Researcher: An arginine with tyrosines for neighbours stands out in this site on AlbB, a Streptomyces protein. I have the target and a helical minibinder of 87 residues.

The target sequence is MNPGETVLPPQLREEIALLAVYLLSSGRGLLEEPADYGIYRCTDGARRALQLLDEHGGSTARLTAVRERLDEVMFAPMGEDRDMGAILDDLCRQMADALPEIETP

The starting binder is HKVSQKELEHYIEHTYSSLDVIIIELIYLEGKKGLSEEDIEELEEKIDELLEELEEFVEKYGFDMSVVEDVKEKVYKRFNEFLALLR

Modelled complex:
Amino acid sequence: MNPGETVLPPQLREEIALLAVYLLSSGRGLLEEPADYGIYRCTDGARRALQLLDEHGGSTARLTAVRERLDEVMFAPMGEDRDMGAILDDLCRQMADALPEIETP
Amino acid sequence: HKVSQKELEHYIEHTYSSLDVIIIELIYLEGKKGLSEEDIEELEEKIDELLEELEEFVEKYGFDMSVVEDVKEKVYKRFNEFLALLR
Repeated sequence: MNPGETVLPPQLREEIALLAVYLLSSGRGLLEEPADYGIYRCTDGARRALQLLDEHGGSTARLTAVRERLDEVMFAPMGEDRDMGAILDDLCRQMADALPEIETP
Repeated sequence: HKVSQKELEHYIEHTYSSLDVIIIELIYLEGKKGLSEEDIEELEEKIDELLEELEEFVEKYGFDMSVVEDVKEKVYKRFNEFLALLR
């Protein structure tokens, strides 16, 4: 296959652009919100990115597991006592485990 | 059952992130066909619904209604400033 002949589906291209809009608008809004709201905004941004992989056939079992865990973090009942630092550290470790699956031929 | 201050703050965060979704829609409409007065009114209705949901939560659990007024002010300020950028 020649370099540059691989073109993303138009729908995926649009959704990636809209995700960028979400992050830019979030950044602008966070200038006027409590600073710790950025933790949840970044977590949701990661969830949305992995959801695109799930929806467009680019995911793996490990990446989908991370996205499912992010769903739990974003949508769980709010009364739970949560250590977001530990949660995010664990998710980053899971991503480190998952990334070779994308690179492995 | 009781609702903590943390749960209120999480709901407020959700309100702000939902505004970011509305701003995506605003940018999308401007890019695809340009914003009509009707499009703007529909998005303002979505904002009103979002703020009504926050107000109902705050009222139901007995939090200070000044929280709702502060969020309303910030939400509409941001929406109107962004509209002004698009003309």

How do they meet?

Modeller: All the structures and binding effects here are predictions, and experiments might show something different. The binder's first helix runs along the site, placing Glu13 and Asp20 against that arginine, target Arg41. Its third helix meets the target between Ser25 and Glu32.

Researcher: What does Val21Arg + Lys74Thr do to the binder?

Modeller: Computed binding goes down. In the starting design, binder Val21 on the first helix grazes target Tyr22 and Arg48, and Lys74 on the third grazes target Glu32. The mutant cannot be placed reliably. Repulsion between the new arginine and Arg48 is plausible, but the effects of the two changes cannot be separated.

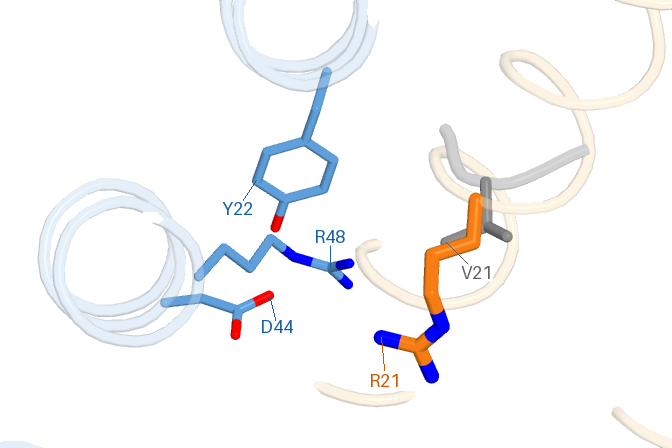
Val21Arg near target Tyr22, Asp44 and Arg48, with the old side chain gray, the new one orange and target residues blue. In every panel, a dashed line is a polar contact in that particular model; a bond that most other predictions lack is treated as absent in the text.

Researcher: And His10Phe + Asp20Met?

Modeller: It scores far below the start. Both positions are on the first helix. Binder His10 rests against target Tyr40 and Met78, while Asp20 touches target Tyr22, hydrogen-bonds to Ser25 and Ser26, and forms a salt bridge with Arg41. The mutant has no dependable bound structure. Methionine cannot replace those polar bonds, which probably matters, though the phenylalanine may contribute.

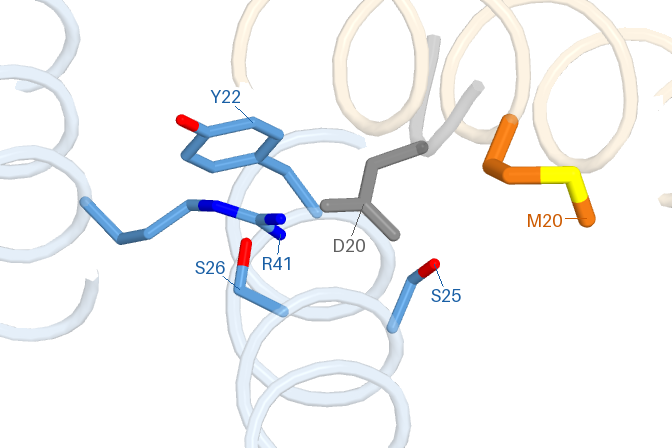
Asp20Met with target Tyr22, Ser25, Ser26 and Arg41.

Researcher: How does Glu7Val fare?

Modeller: It is predicted to diminish binding. Early in the first helix, the glutamate lies against target loop residues Met78 and Gly79, hydrogen-bonding to the Gly79 backbone. Valine keeps only the Met78 contact, so a longer, polar side chain seems to suit this loop.

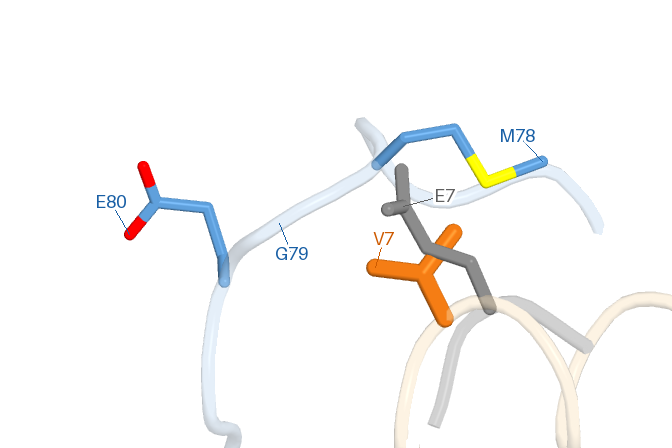
Glu7Val beside target Met78, Gly79 and Glu80.

Researcher: What about Val21Asp?

Modeller: Computed binding goes up, and this mutant becomes the current lead. Where valine only brushes target Tyr22 and Arg48, aspartate forms a salt bridge with Arg48. Charge pairing is the likely reason, which also fits the decline of the mutant carrying a positive arginine here.

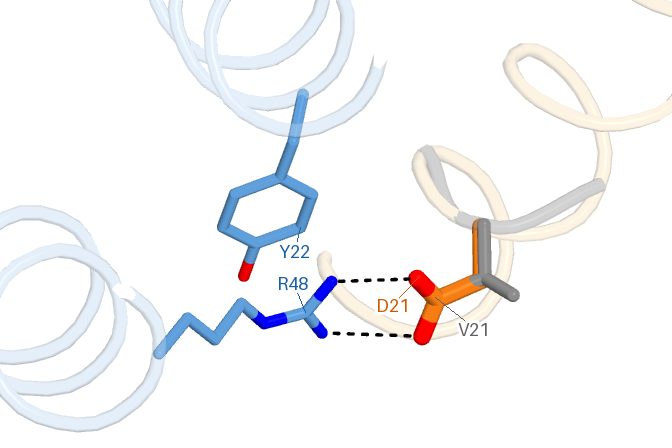
Val21Asp with target Tyr22 and Arg48.

Researcher: On that lead, what does Lys77Met do?

Modeller: It scores about level, so the lead stands. This third-helix lysine forms a salt bridge with target Glu32, whereas methionine makes no lasting contact. A close approach between binder Glu81 and target Glu32, both negative, also disappears and may offset the loss.

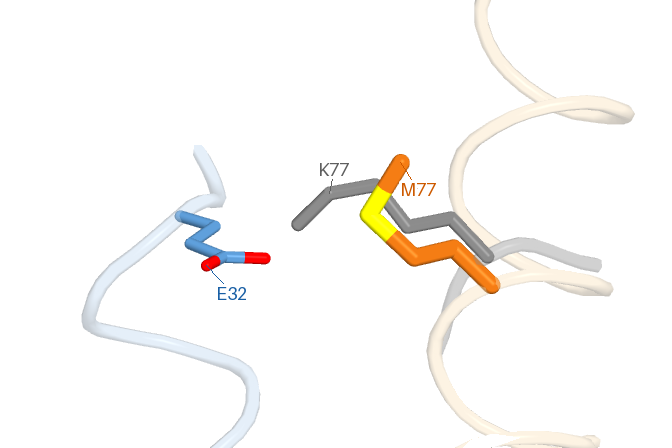
Lys77Met near target Glu32.

Researcher: And Ile12Leu?

Modeller: Computed binding is essentially unchanged, and isoleucine stays. Either side chain lies against target Tyr37 from the first helix, suggesting that the ring accepts both of these similarly sized hydrocarbons.

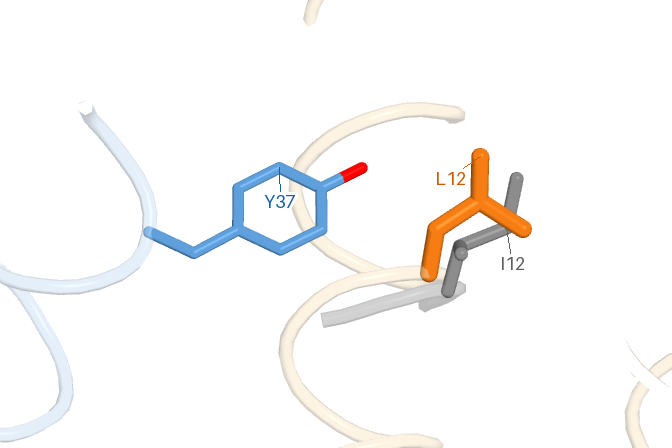
Ile12Leu beside target Tyr37.

Researcher: What happens with Ile27Glu?

Modeller: The mutant scores below the current lead. Both side chains touch target Val21 from the first helix, but glutamate brings a charge to a nonpolar neighbour, probably a poor match. Elsewhere some contacts form, while the salt bridges from binder Lys6 to target Asp81 and binder Glu13 to target Arg41 are lost.

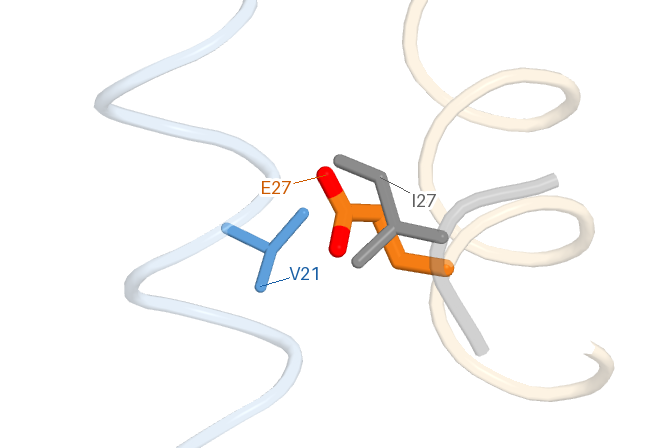
Ile27Glu beside target Val21.

Researcher: What about Tyr16Lys?

Modeller: Computed binding goes down sharply. Binder Tyr16, midway along the first helix, nestles against target Glu33 and Tyr37. With lysine, the binder's placement becomes uncertain. I infer that the broad aromatic surface matters, and that a flexible positive chain cannot replace it even with an acid nearby.

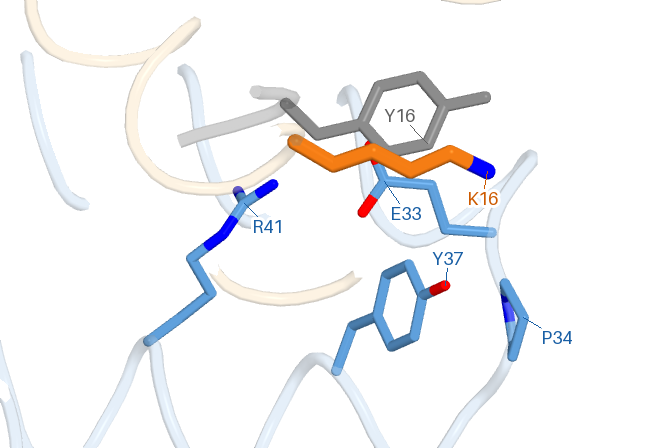
Tyr16Lys with target Glu33, Pro34, Tyr37 and Arg41.

Researcher: And Glu13Gly?

Modeller: That is predicted to diminish binding. The glutamate lies against target Tyr37 and Tyr40 and pairs with Arg41, while glycine hardly reaches the rings and has no charge. New hydrogen bonds from neighbouring binder residues apparently do not compensate, and glycine may also loosen the first helix.

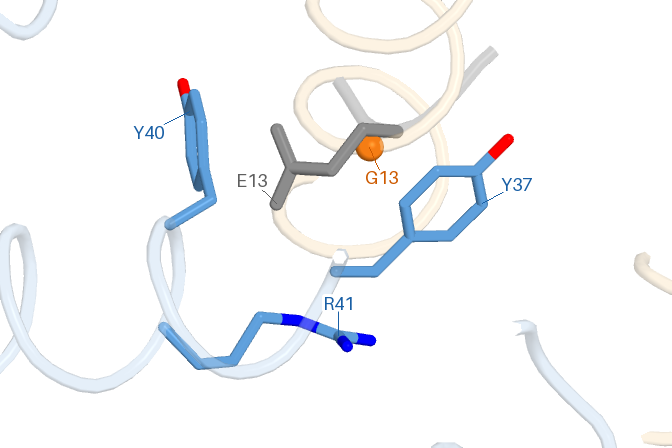
Glu13Gly with target Tyr37, Tyr40 and Arg41.

Researcher: How about Glu13Asp?

Modeller: It also scores below the current lead. Aspartate keeps both tyrosine contacts and the salt bridge, and its backbone adds a hydrogen bond to target Arg41, so the local contacts do not explain the drop. Farther off, binder Lys6 loses its salt bridge to target Asp81, perhaps because the shorter side chain shifts the helix.

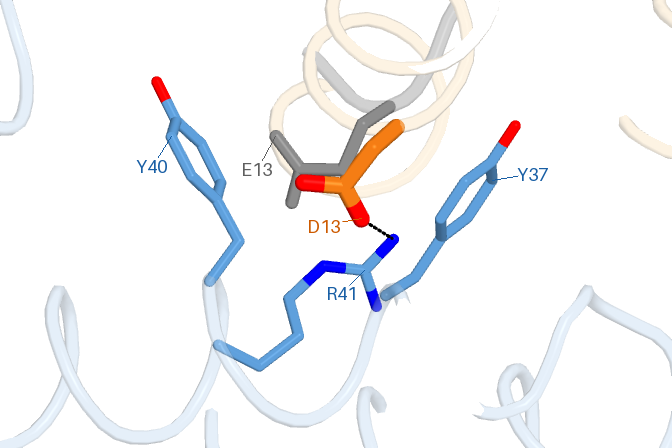
Glu13Asp with target Tyr37, Tyr40 and Arg41.

Researcher: What does Glu81Trp do?

Modeller: Computed binding holds about steady, and the change is not kept. On the third helix, tryptophan trades the glutamate's proximity to negative target Glu32 for contact with target Arg28. Binder Ile23 and Phe82 gain contacts too, but Arg78 loses its hydrogen bond to target Ser25. The gains and the loss may cancel.

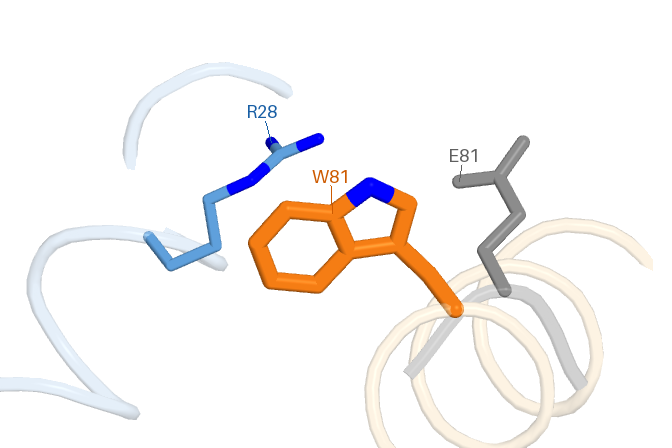
Glu81Trp beside target Arg28.

Researcher: And Ser17Tyr?

Modeller: Computed binding goes down. This first-helix serine touches target Arg41, and tyrosine additionally reaches Tyr40 and Met74. However, binder Glu9 and Ile12 lose their contacts with target Tyr37, and Glu13 loses its salt bridge to Arg41. The ring seems to make room for itself at its neighbours' expense.

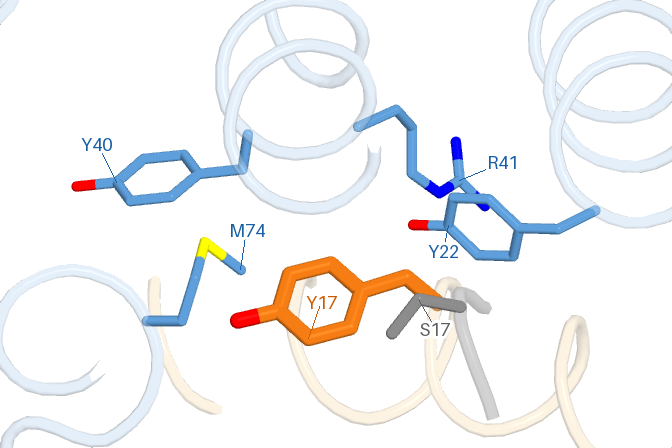
Ser17Tyr among target Tyr22, Tyr40, Arg41 and Met74.

Researcher: How does Ile24Thr fare?

Modeller: It scores far above the current lead and replaces it, carrying Val21Asp along. Isoleucine, on the first helix, sits against target Val21 and Tyr22. Threonine touches target Leu18 and Val21 and hydrogen-bonds to the Tyr22 backbone. That tyrosine also gains a hydrogen bond from binder Ser17 and contact with binder Asp21. A smaller side chain with a hydroxyl plausibly lets this whole stretch settle more snugly.

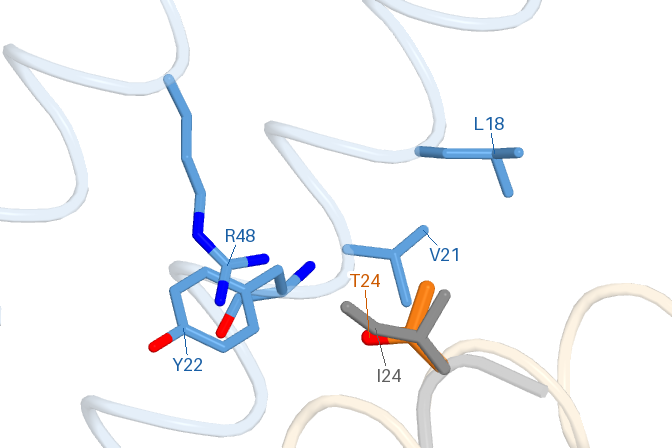
Ile24Thr with target Leu18, Val21, Tyr22 and Arg48.

Researcher: What about Glu9Asp?

Modeller: It scores about the same as the current lead, which keeps its glutamate. Either residue hydrogen-bonds to target Tyr37 through the backbone of the first helix, which may be why side-chain length matters little.

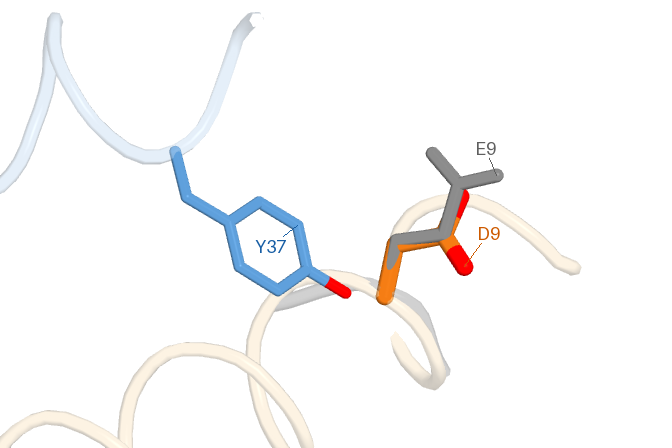
Glu9Asp near target Tyr37.

Researcher: And His14Leu + Lys74Tyr?

Modeller: The pair is predicted to boost binding, and both changes join the current lead. On the first helix, His14 has no persistent contact, and leucine only skims target Met74 and Phe75. On the third, binder Lys74 grazes target Glu32, whereas tyrosine lies against target Glu33 and hydrogen-bonds to it and to the Gly29 backbone. Binder Arg78 gains a salt bridge to Glu33, though losses include the hydrogen bond from binder Asp20 to target Ser26. The tyrosine's contacts are more conspicuous, but neither change appears alone, so the credit belongs to the pair.

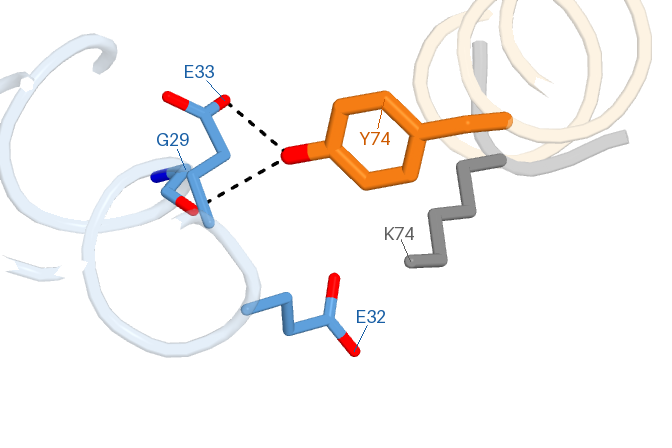
Lys74Tyr with target Gly29, Glu32 and Glu33.

Researcher: What does Ser17Phe do?

Modeller: Computed binding goes down relative to the current lead. Phenylalanine reaches target Tyr40, Arg41, Asp44 and Met74 but gives up serine's hydrogen bond to Tyr22. Binder Ile12 comes away from target Tyr37, as it does with Ser17Tyr, suggesting that a bulky ring here disturbs how the helix sits.

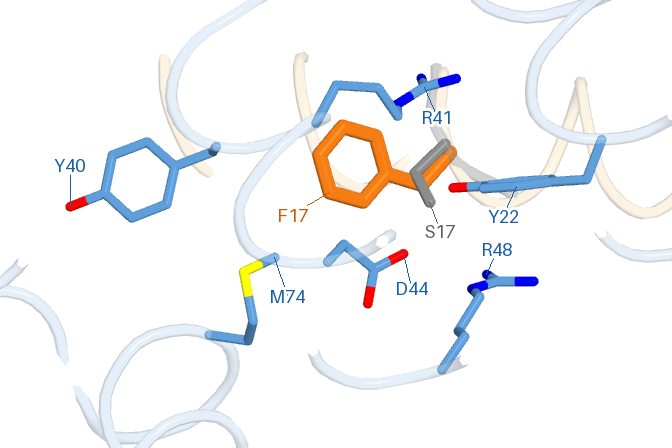
Ser17Phe among target Tyr22, Tyr40, Arg41, Asp44, Arg48 and Met74.

Researcher: Which design comes out best overall?

Modeller: The one with His14Leu + Val21Asp + Ile24Thr + Lys74Tyr. It scores far above the start, and its interface is predicted with confidence.

Its sequence is HKVSQKELEHYIELTYSSLDDIITELIYLEGKKGLSEEDIEELEEKIDELLEELEEFVEKYGFDMSVVEDVKEYVYKRFNEFLALLR

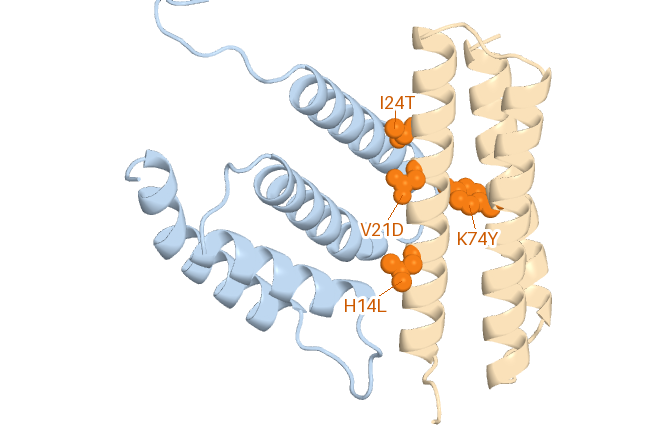
The whole final complex, with the target pale blue, the binder pale orange and side chains that differ from the start as orange spheres.

Researcher: So what does this target want from a binder?

Modeller: The predictions favor a first helix that offers acids to the target's arginines, Asp20 to Arg41 and Asp21 to Arg48. Around target Tyr22 they favor small hydroxyl-bearing residues, Thr24 and Ser17. Against target Tyr37 they favor aromatic Tyr16, a full-length glutamate at position 13, and isoleucine or leucine at 12. Binder Glu7 suits the target loop around Met78, and nonpolar Ile27 suits target Val21. On the third helix, Tyr74 facing target Glu33 is favored together with Leu14 on the first, while positions 77 and 81 tolerate the replacements tried.

The changes to avoid in the binder are lysine at 16, bulky rings at 17, a shortened side chain at 13, valine at 7 and an acid at 27. Arginine at 21 and methionine at 20 are also suspect, though each appears only with another change. A side chain that touches more of this target can still lower predicted binding, apparently when it pulls its neighbours out of place.